Designing a minibinder against a bacterial heptose phosphatase

The target was D,D-heptose 1,7-bisphosphate phosphatase: MKAIFLDRDGTINVEQPQYLTSIEKLDIMDEAYDAIRLIQENHFKSIVVTNQSCVGRGLLEEPLLQKIHETMRHRLAEKKAYLDSIYYCPHRPDEGCMCRKPKTGMFEQAAREHQIDLKQSYMIGDKEFDILAGKNAGLKTVLVLTGGGENTLKYFSKKIQPDFIAPNILEAVKWILSSQSHSPKNQKI

The starting binder was a 93-residue miniprotein: PPPPPPDLNNDQLEDRFNDKMALLEALLKSSSDEGDARAQREARRIMRLARYAERHPESEEARRRRLRRMIERIRDLLERFDQREERRQRRRQ

The predicted pose of the binder on its target:
């Protein structure tokens, strides 16, 4: 099974200046609806992997985070865009967990639960740790320039290069799908 | 006029600092240890200073200034690391 893993904030929804801690502040980007429909129409799993330290910091209760995610899935579903799963890391960075990106725990859990071949799968995100997490998990990676993506590109390390840079999630998905129709040897000149 | 700077609190700055430290550590593990020994020493110094600062009382504003300075030091270190890697790759070509 192939998957496209997605960051949440700055990739699917508009990133808030503070932590996203209320349903009223959830603002799904227009491009996310079409992107998620394309993922499912092309037989990839669509799986969100998101760092949510606000939970471990006591700034957001887990039931409210779940309601935010239910609202996100509901609004996407109203336009026939269906996420297959949402994984989140509730920990502070200093808790020594295995799930906070750039660690790979959420990707590994999704692979077990959904029978995903990570080597044929992709990660789309707007931060350096999204790209590094995807690479650590053996995924191909796309940086989007929404959210923090332009700042990420500005300070981008040459050792942590994405496989592609896209203006948004929809163009990232289109690139992934076009890469499925091209053999790797045809991408060489 | 330029937009005001982001109104990040200490929790958000701490997240950003720790995420930058994780990136630095990952980069150092994936590179040649001998070519990057100076960068590794600097990274360890930054981590040691961060642990020392956690043990000492400071105002919220002083903590915010310290976290911003440490994030900037990591960015500078990563930039110098990339410049050295570029020279190394050019010599091999």
């Amino acid at each position: 099974m192939k998957a496209i893993f997605l960051d949440r904030d700055g990739t699917i929804n508009v990133e808030q200046p503070q932590y996203l801690t209320s349903i009223e502040k959830l603002d799904i980007m227009d491009e996310a609806y079409d992107a998620i429909r394309l993922i499912q129409e092309n037989h990839f799993k669509s799986i969100v992997v998101t760092n949510q330290s606000c939970v471990g910091r006591g700034l957001l209760e887990e039931p409210l985070l779940q309601k935010i995610h239910e609202t996100m899935r509901h609004r996407l579903a109203e336009k026939k865009a269906y996420l297959d799963s949402i994984y989140y890391c509730p920990h502070r960075p200093d808790e020594g967990c295995m799930c906070r990106k750039p660690k790979t725990g959420m990707f590994e859990q999704a692979a077990r639960e959904h029978q995903i071949d990570l080597k044929q799968s992709y990660m789309i995100g707007d931060k350096e740790f999204d790209i590094l997490a995807g690479k650590n998990a053996g995924l191909k990676t796309v940086l989007v320039l929404t959210g923090g993506g332009e700042n990420t590109l500005k300070y981008f390390s040459k050792k942590i290069q994405p496989d592609f840079i896209a203006p948004n999630i929809l163009e990232a998905v289109k690139w992934i799908l076009s890469s499925q129709s091209h053999s790797p040897k045809n991408q060489k000149i | 006029p330029p937009p005001p700077p982001p109104d990040l609190n200490n929790d958000q700055l701490e997240d950003r600092f720790n995420d930058k430290m994780a990136l630095l550590e990952a980069l150092l593990k994936s590179s040649s240890d001998e070519g990057d020994a100076r960068a590794q020493r600097e990274a360890r110094r930054i981590m040691r200073l961060a642990r020392y600062a956690e043990r000492h009382p400071e105002s919220e504003e002083a903590r915010r200034r310290r976290l911003r300075r440490m994030i900037e030091r990591i960015r500078d270190l990563l930039e110098r690391f990339d410049q050295r890697e570029e020279r190394r790759q050019r010599r091999r070509q």

The site comprised target loop residues, including P17, Q18, Y19, P93 and R100, and helical residues, including R57, E128, F156 and K159. The binder faced it with its N-terminal loop and first and third helices. All structures and binding changes here were computed, not observed. Each variant was compared with the parent sequence, the best design up to that point.

1. F to W at position 81 rendered the binder more potent in the prediction. Both rings, in the third helix, lay against target K159, while binder E85 went from touching that lysine to forming a salt bridge with it. The broader indole may have supported the lysine's aliphatic stem better. The mutation was kept.

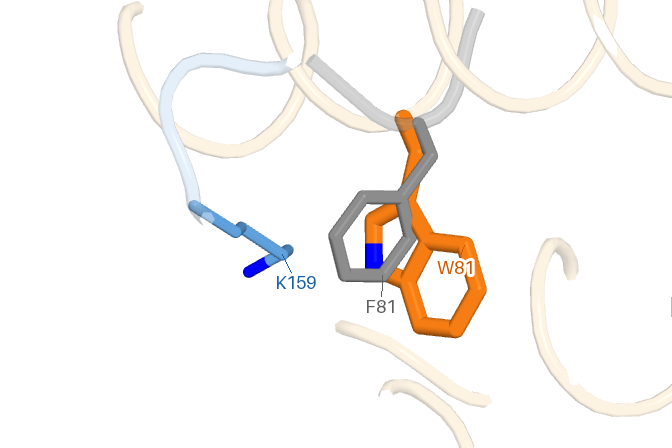
F to W at position 81 beside target K159, with the old side chain gray, the new one orange and target residues blue. Each close-up shows one of several predicted models, with close polar atoms joined by dashes; only those that persist from model to model count as bonds in the text.

2. The variant combining N to W at position 18, K to L at position 20 and L to Y at position 23 was modelled as a stronger binder. Along the first helix, W18 retained target P93 and added D94. L20 traded a salt bridge with target E128 for packing against F156, and binder R16 took over the bridge. Y23 extended beyond target I160 to E128 and F156. Greater nonpolar burial probably helped, though no single mutation could be credited. All three were carried forward.

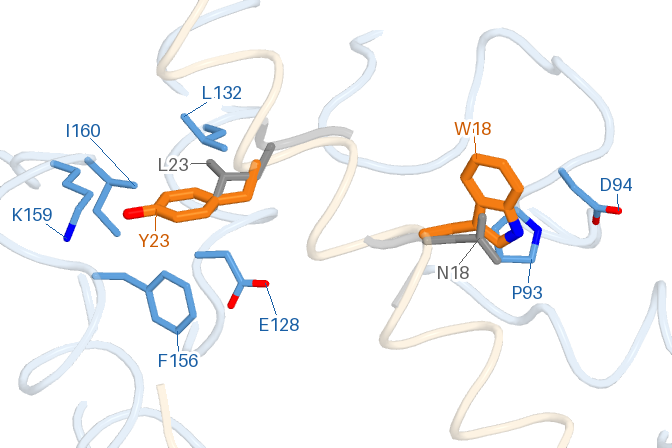
N to W at position 18 and L to Y at position 23, with target P93, D94, E128, F156 and I160.

3. The model suggested that P to I at position 1, P to D at position 2 and Q to F at position 12 together hindered recognition. The loop's tip lost contact with target Y155. In the first helix, F12 still lay against target Q18 and Y19, but exchanged glutamine's hydrogen bond to the P17 backbone for a bond from its own backbone to Y19. Either loss might have mattered. The parent was retained.

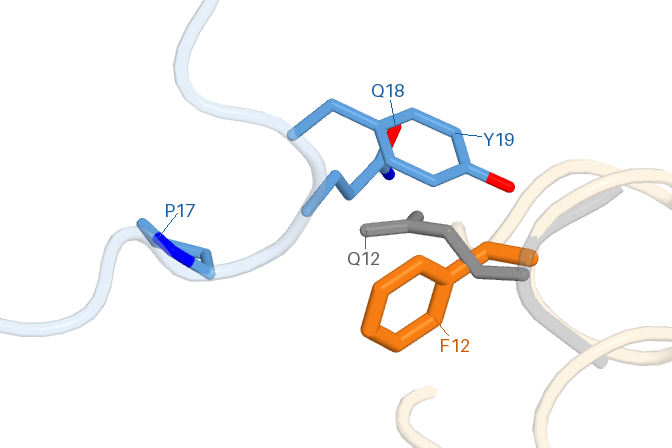
Q to F at position 12, with target P17, Q18 and Y19.

4. With D to Y at position 11 and L to K at position 27, predicted binding deteriorated sharply, and no reliable complex emerged. Both positions lay in the first helix, where D11 had touched target Y19 and paired with R57, and L27 had rested against K159. Removing a salt bridge and placing lysine beside lysine were both plausible causes. The variant was discarded.

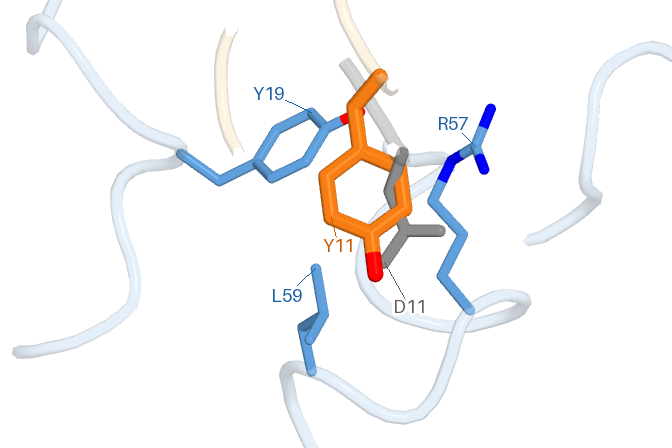
D to Y at position 11, with target Y19, R57 and L59.

5. Relative to the parent, P to A at position 1 and L to I at position 27 left the predicted interaction about as strong. A1 lost proline's faint contact with target Y155 and F156, while I27 preserved the nonpolar contact with K159. Neither mutation was adopted.

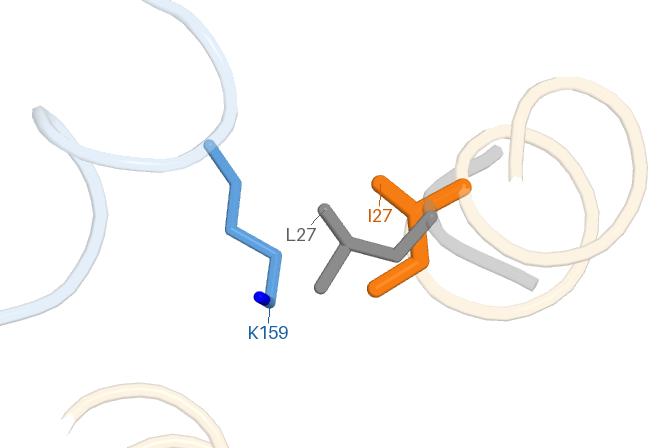
L to I at position 27, beside target K159.

6. After A to F at position 22 and D to E at position 82, computed affinity was roughly maintained. F22 touched target D94 instead of P102, and E82 kept the salt bridge to K159. Binder Y23 gained target F129 but lost E128 and I160, so gains and losses may have cancelled. The parent stood.

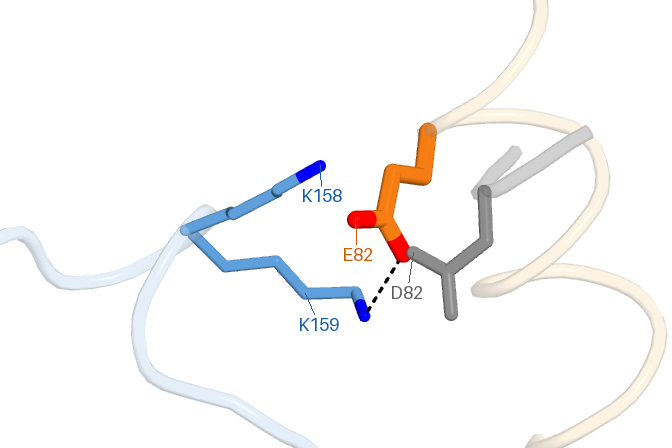
D to E at position 82, with target K158 and K159.

7. N to T at position 9 and R to I at position 84 rendered the binder more potent in the model. The loop residue gave up its hydrogen bond to target Q18 and only grazed Q18 and Y19, while position 84, in the third helix, had no persistent contact before or after. The contacts did not explain the gain. Both mutations entered the parent sequence.

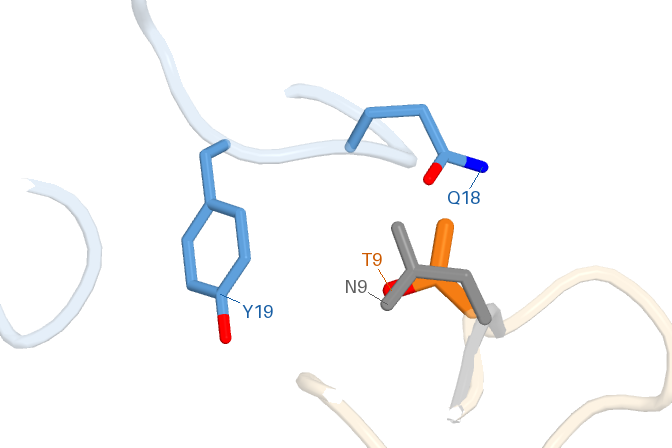
N to T at position 9, with target Q18 and Y19.

8. The variant with D to E at position 7 was modelled as a weaker binder. The backbone hydrogen bond from this loop position to target Q18 disappeared, and binder P1 and P2 lost target F156 and Y155. Despite new contacts elsewhere, the longer side chain apparently unsettled the loop. D7 was retained.

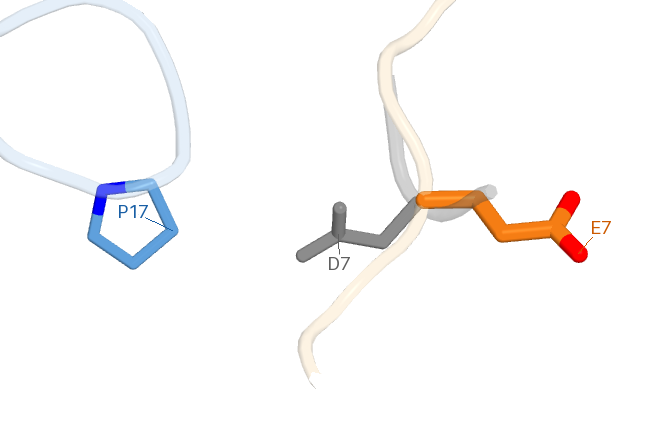
D to E at position 7, near target P17.

9. The model suggested that S to T at position 30 and D to Q at position 82 impaired recognition. Position 30 remained out of contact. Unlike D82 in this parent, Q82 reached the target, hydrogen bonding to the K154 backbone and touching K158. However, binder W18 lost target D94 and binder Y23 lost L132, perhaps offsetting the gains. Neither mutation was kept.

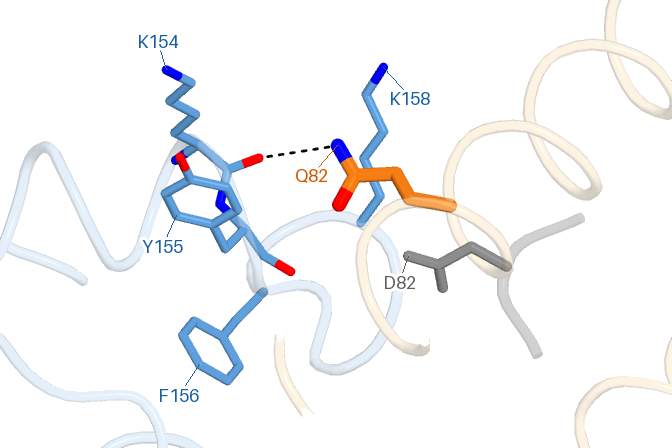
D to Q at position 82, with target K154, Y155, F156 and K158.

10. With P to S at position 1, P to G at position 2 and D to G at position 19, predicted binding fell steeply and the binder shifted on the target. The prolines' packing against target N151, Y155 and F156 largely vanished. G19 lost aspartate's salt bridge to target R100 and its contact with F129, and glycine may also have destabilized the first helix. The variant was set aside.

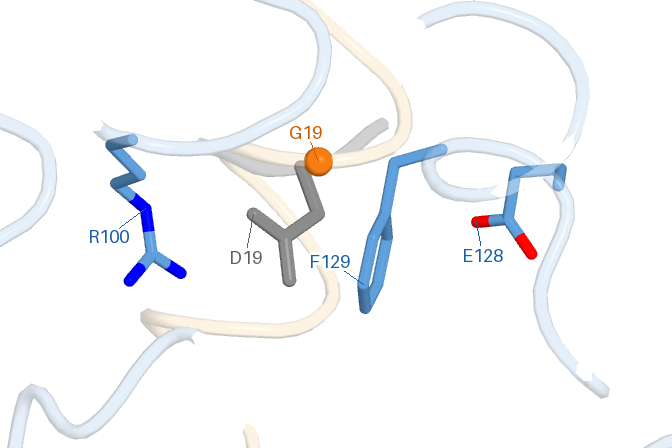
D to G at position 19, with target R100, E128 and F129.

11. Relative to the parent, R to Y at position 63 made the predicted interaction weaker. The mutation removed a third-helix positive charge near target R57, but tyrosine found no lasting contact. Binder P1, P2 and E14 also lost packing, suggesting an indirect cost that outweighed any relief of repulsion. R63 stayed.

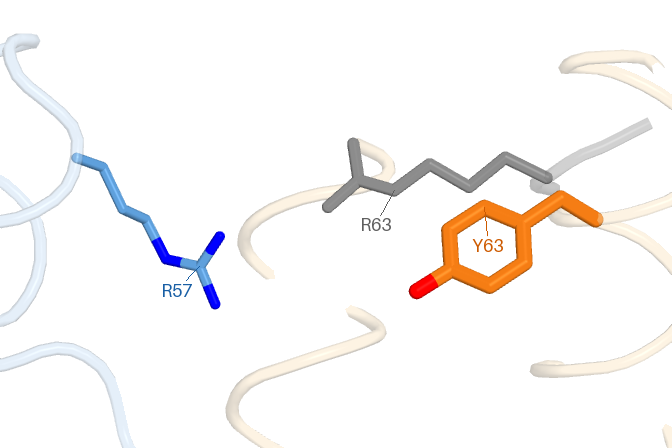
R to Y at position 63, near target R57.

12. After S to Y at position 31, computed affinity was essentially unchanged. This loop serine had made no persistent contact, and tyrosine merely brushed target K159, probably burying little surface. The mutation was not adopted.

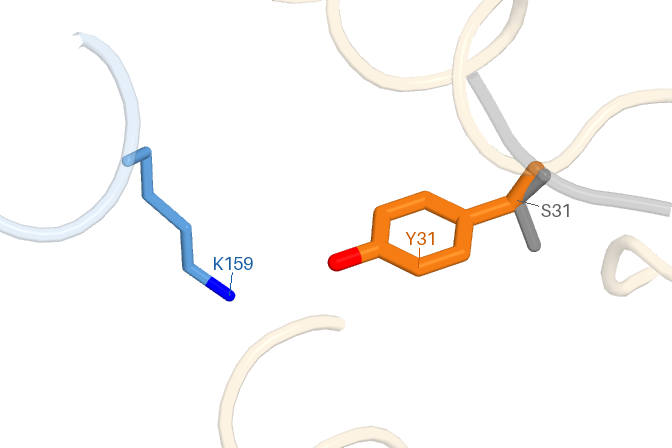
S to Y at position 31, near target K159.

13. P to E at position 1 and D to N at position 15 rendered the binder far less potent in the prediction, leaving no dependable docked structure. P1 had touched target F156. D15 had hydrogen bonded to target Y19 and S53, touched P93 and formed a salt bridge with R57. Because an earlier variant tolerated losing P1, neutralizing D15 was the likelier cause. The parent was retained.

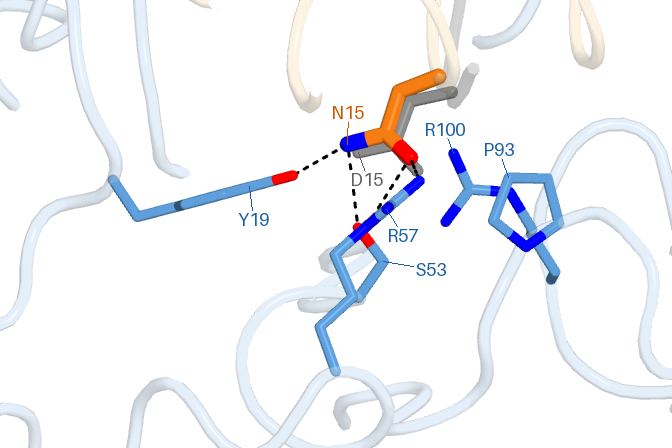
D to N at position 15, with target Y19, S53, R57, P93 and R100.

14. The variant with D to G at position 19 and L to V at position 78 was modelled as a much weaker binder. Neither residue at position 78 held a target contact. G19 again lost target R100 and F129; binder D15 picked up R100 but lost P93, and binder R16 lost its bridge to E128. Two large declines sharing this glycine implicated position 19 without isolating it. The variant was discarded.

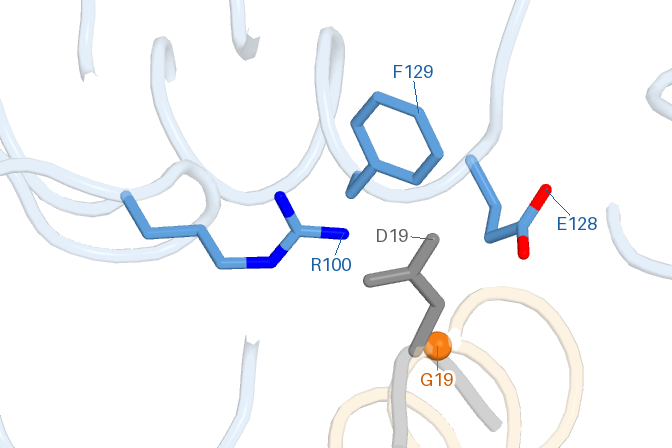
D to G at position 19 in this variant, with target R100, E128 and F129.

15. The model suggested that P to G at position 2, Q to A at position 12 and R to E at position 44 hindered recognition. G2 lost target N151 and Y155, while A12 kept Y19 but lost Q18 and the hydrogen bond to P17. Position 44, in the second helix, stayed out of contact. The binder shifted, perhaps because its N-terminal region was less well anchored. The parent stood.

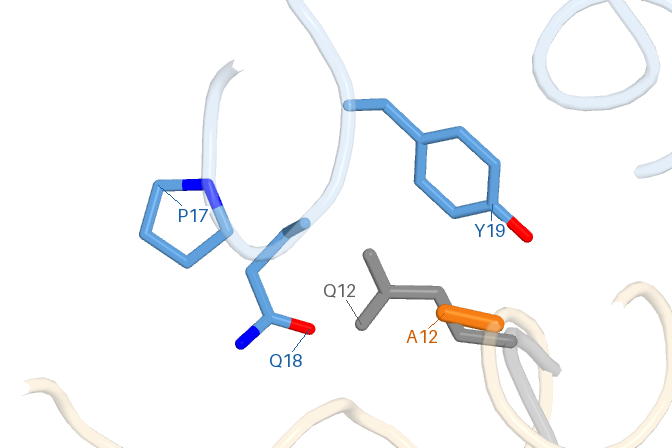
Q to A at position 12, with target P17, Q18 and Y19.

The best design was variant 7, carrying T9, W18, L20, Y23, W81 and I84, and was predicted to bind far better than the starting binder: PPPPPPDLTNDQLEDRFWDLMAYLEALLKSSSDEGDARAQREARRIMRLARYAERHPESEEARRRRLRRMIERIRDLLERWDQIEERRQRRRQ

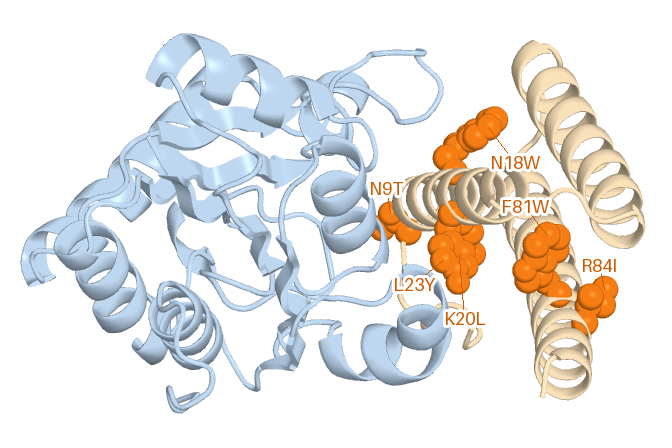
The final complex, with the target pale blue, the binder pale orange and side chains differing from the start as orange spheres.

The predictions favored a first helix with two kinds of surface. One was polar: binder D11, E14 and D15 paired with target R57, D19 with R100 and R16 with E128, while Q12 bonded to the P17 backbone. The other was aromatic or aliphatic: binder W18 covered target P93 and D94, L20 and Y23 met the patch around F156, and leucine or isoleucine at position 27 met K159. They also favored P2 and D7 in the loop, R63 and W81 in the third helix, and T9 with I84, although the last four made little or no contact in the final model.

The changes to avoid were loss of the acids at positions 11, 15 and 19, glycine within the first helix, lysine at position 27 and replacement of Q12 or P2, though each was tested only alongside other mutations. Added bulk at positions 22 and 31 brought no predicted benefit.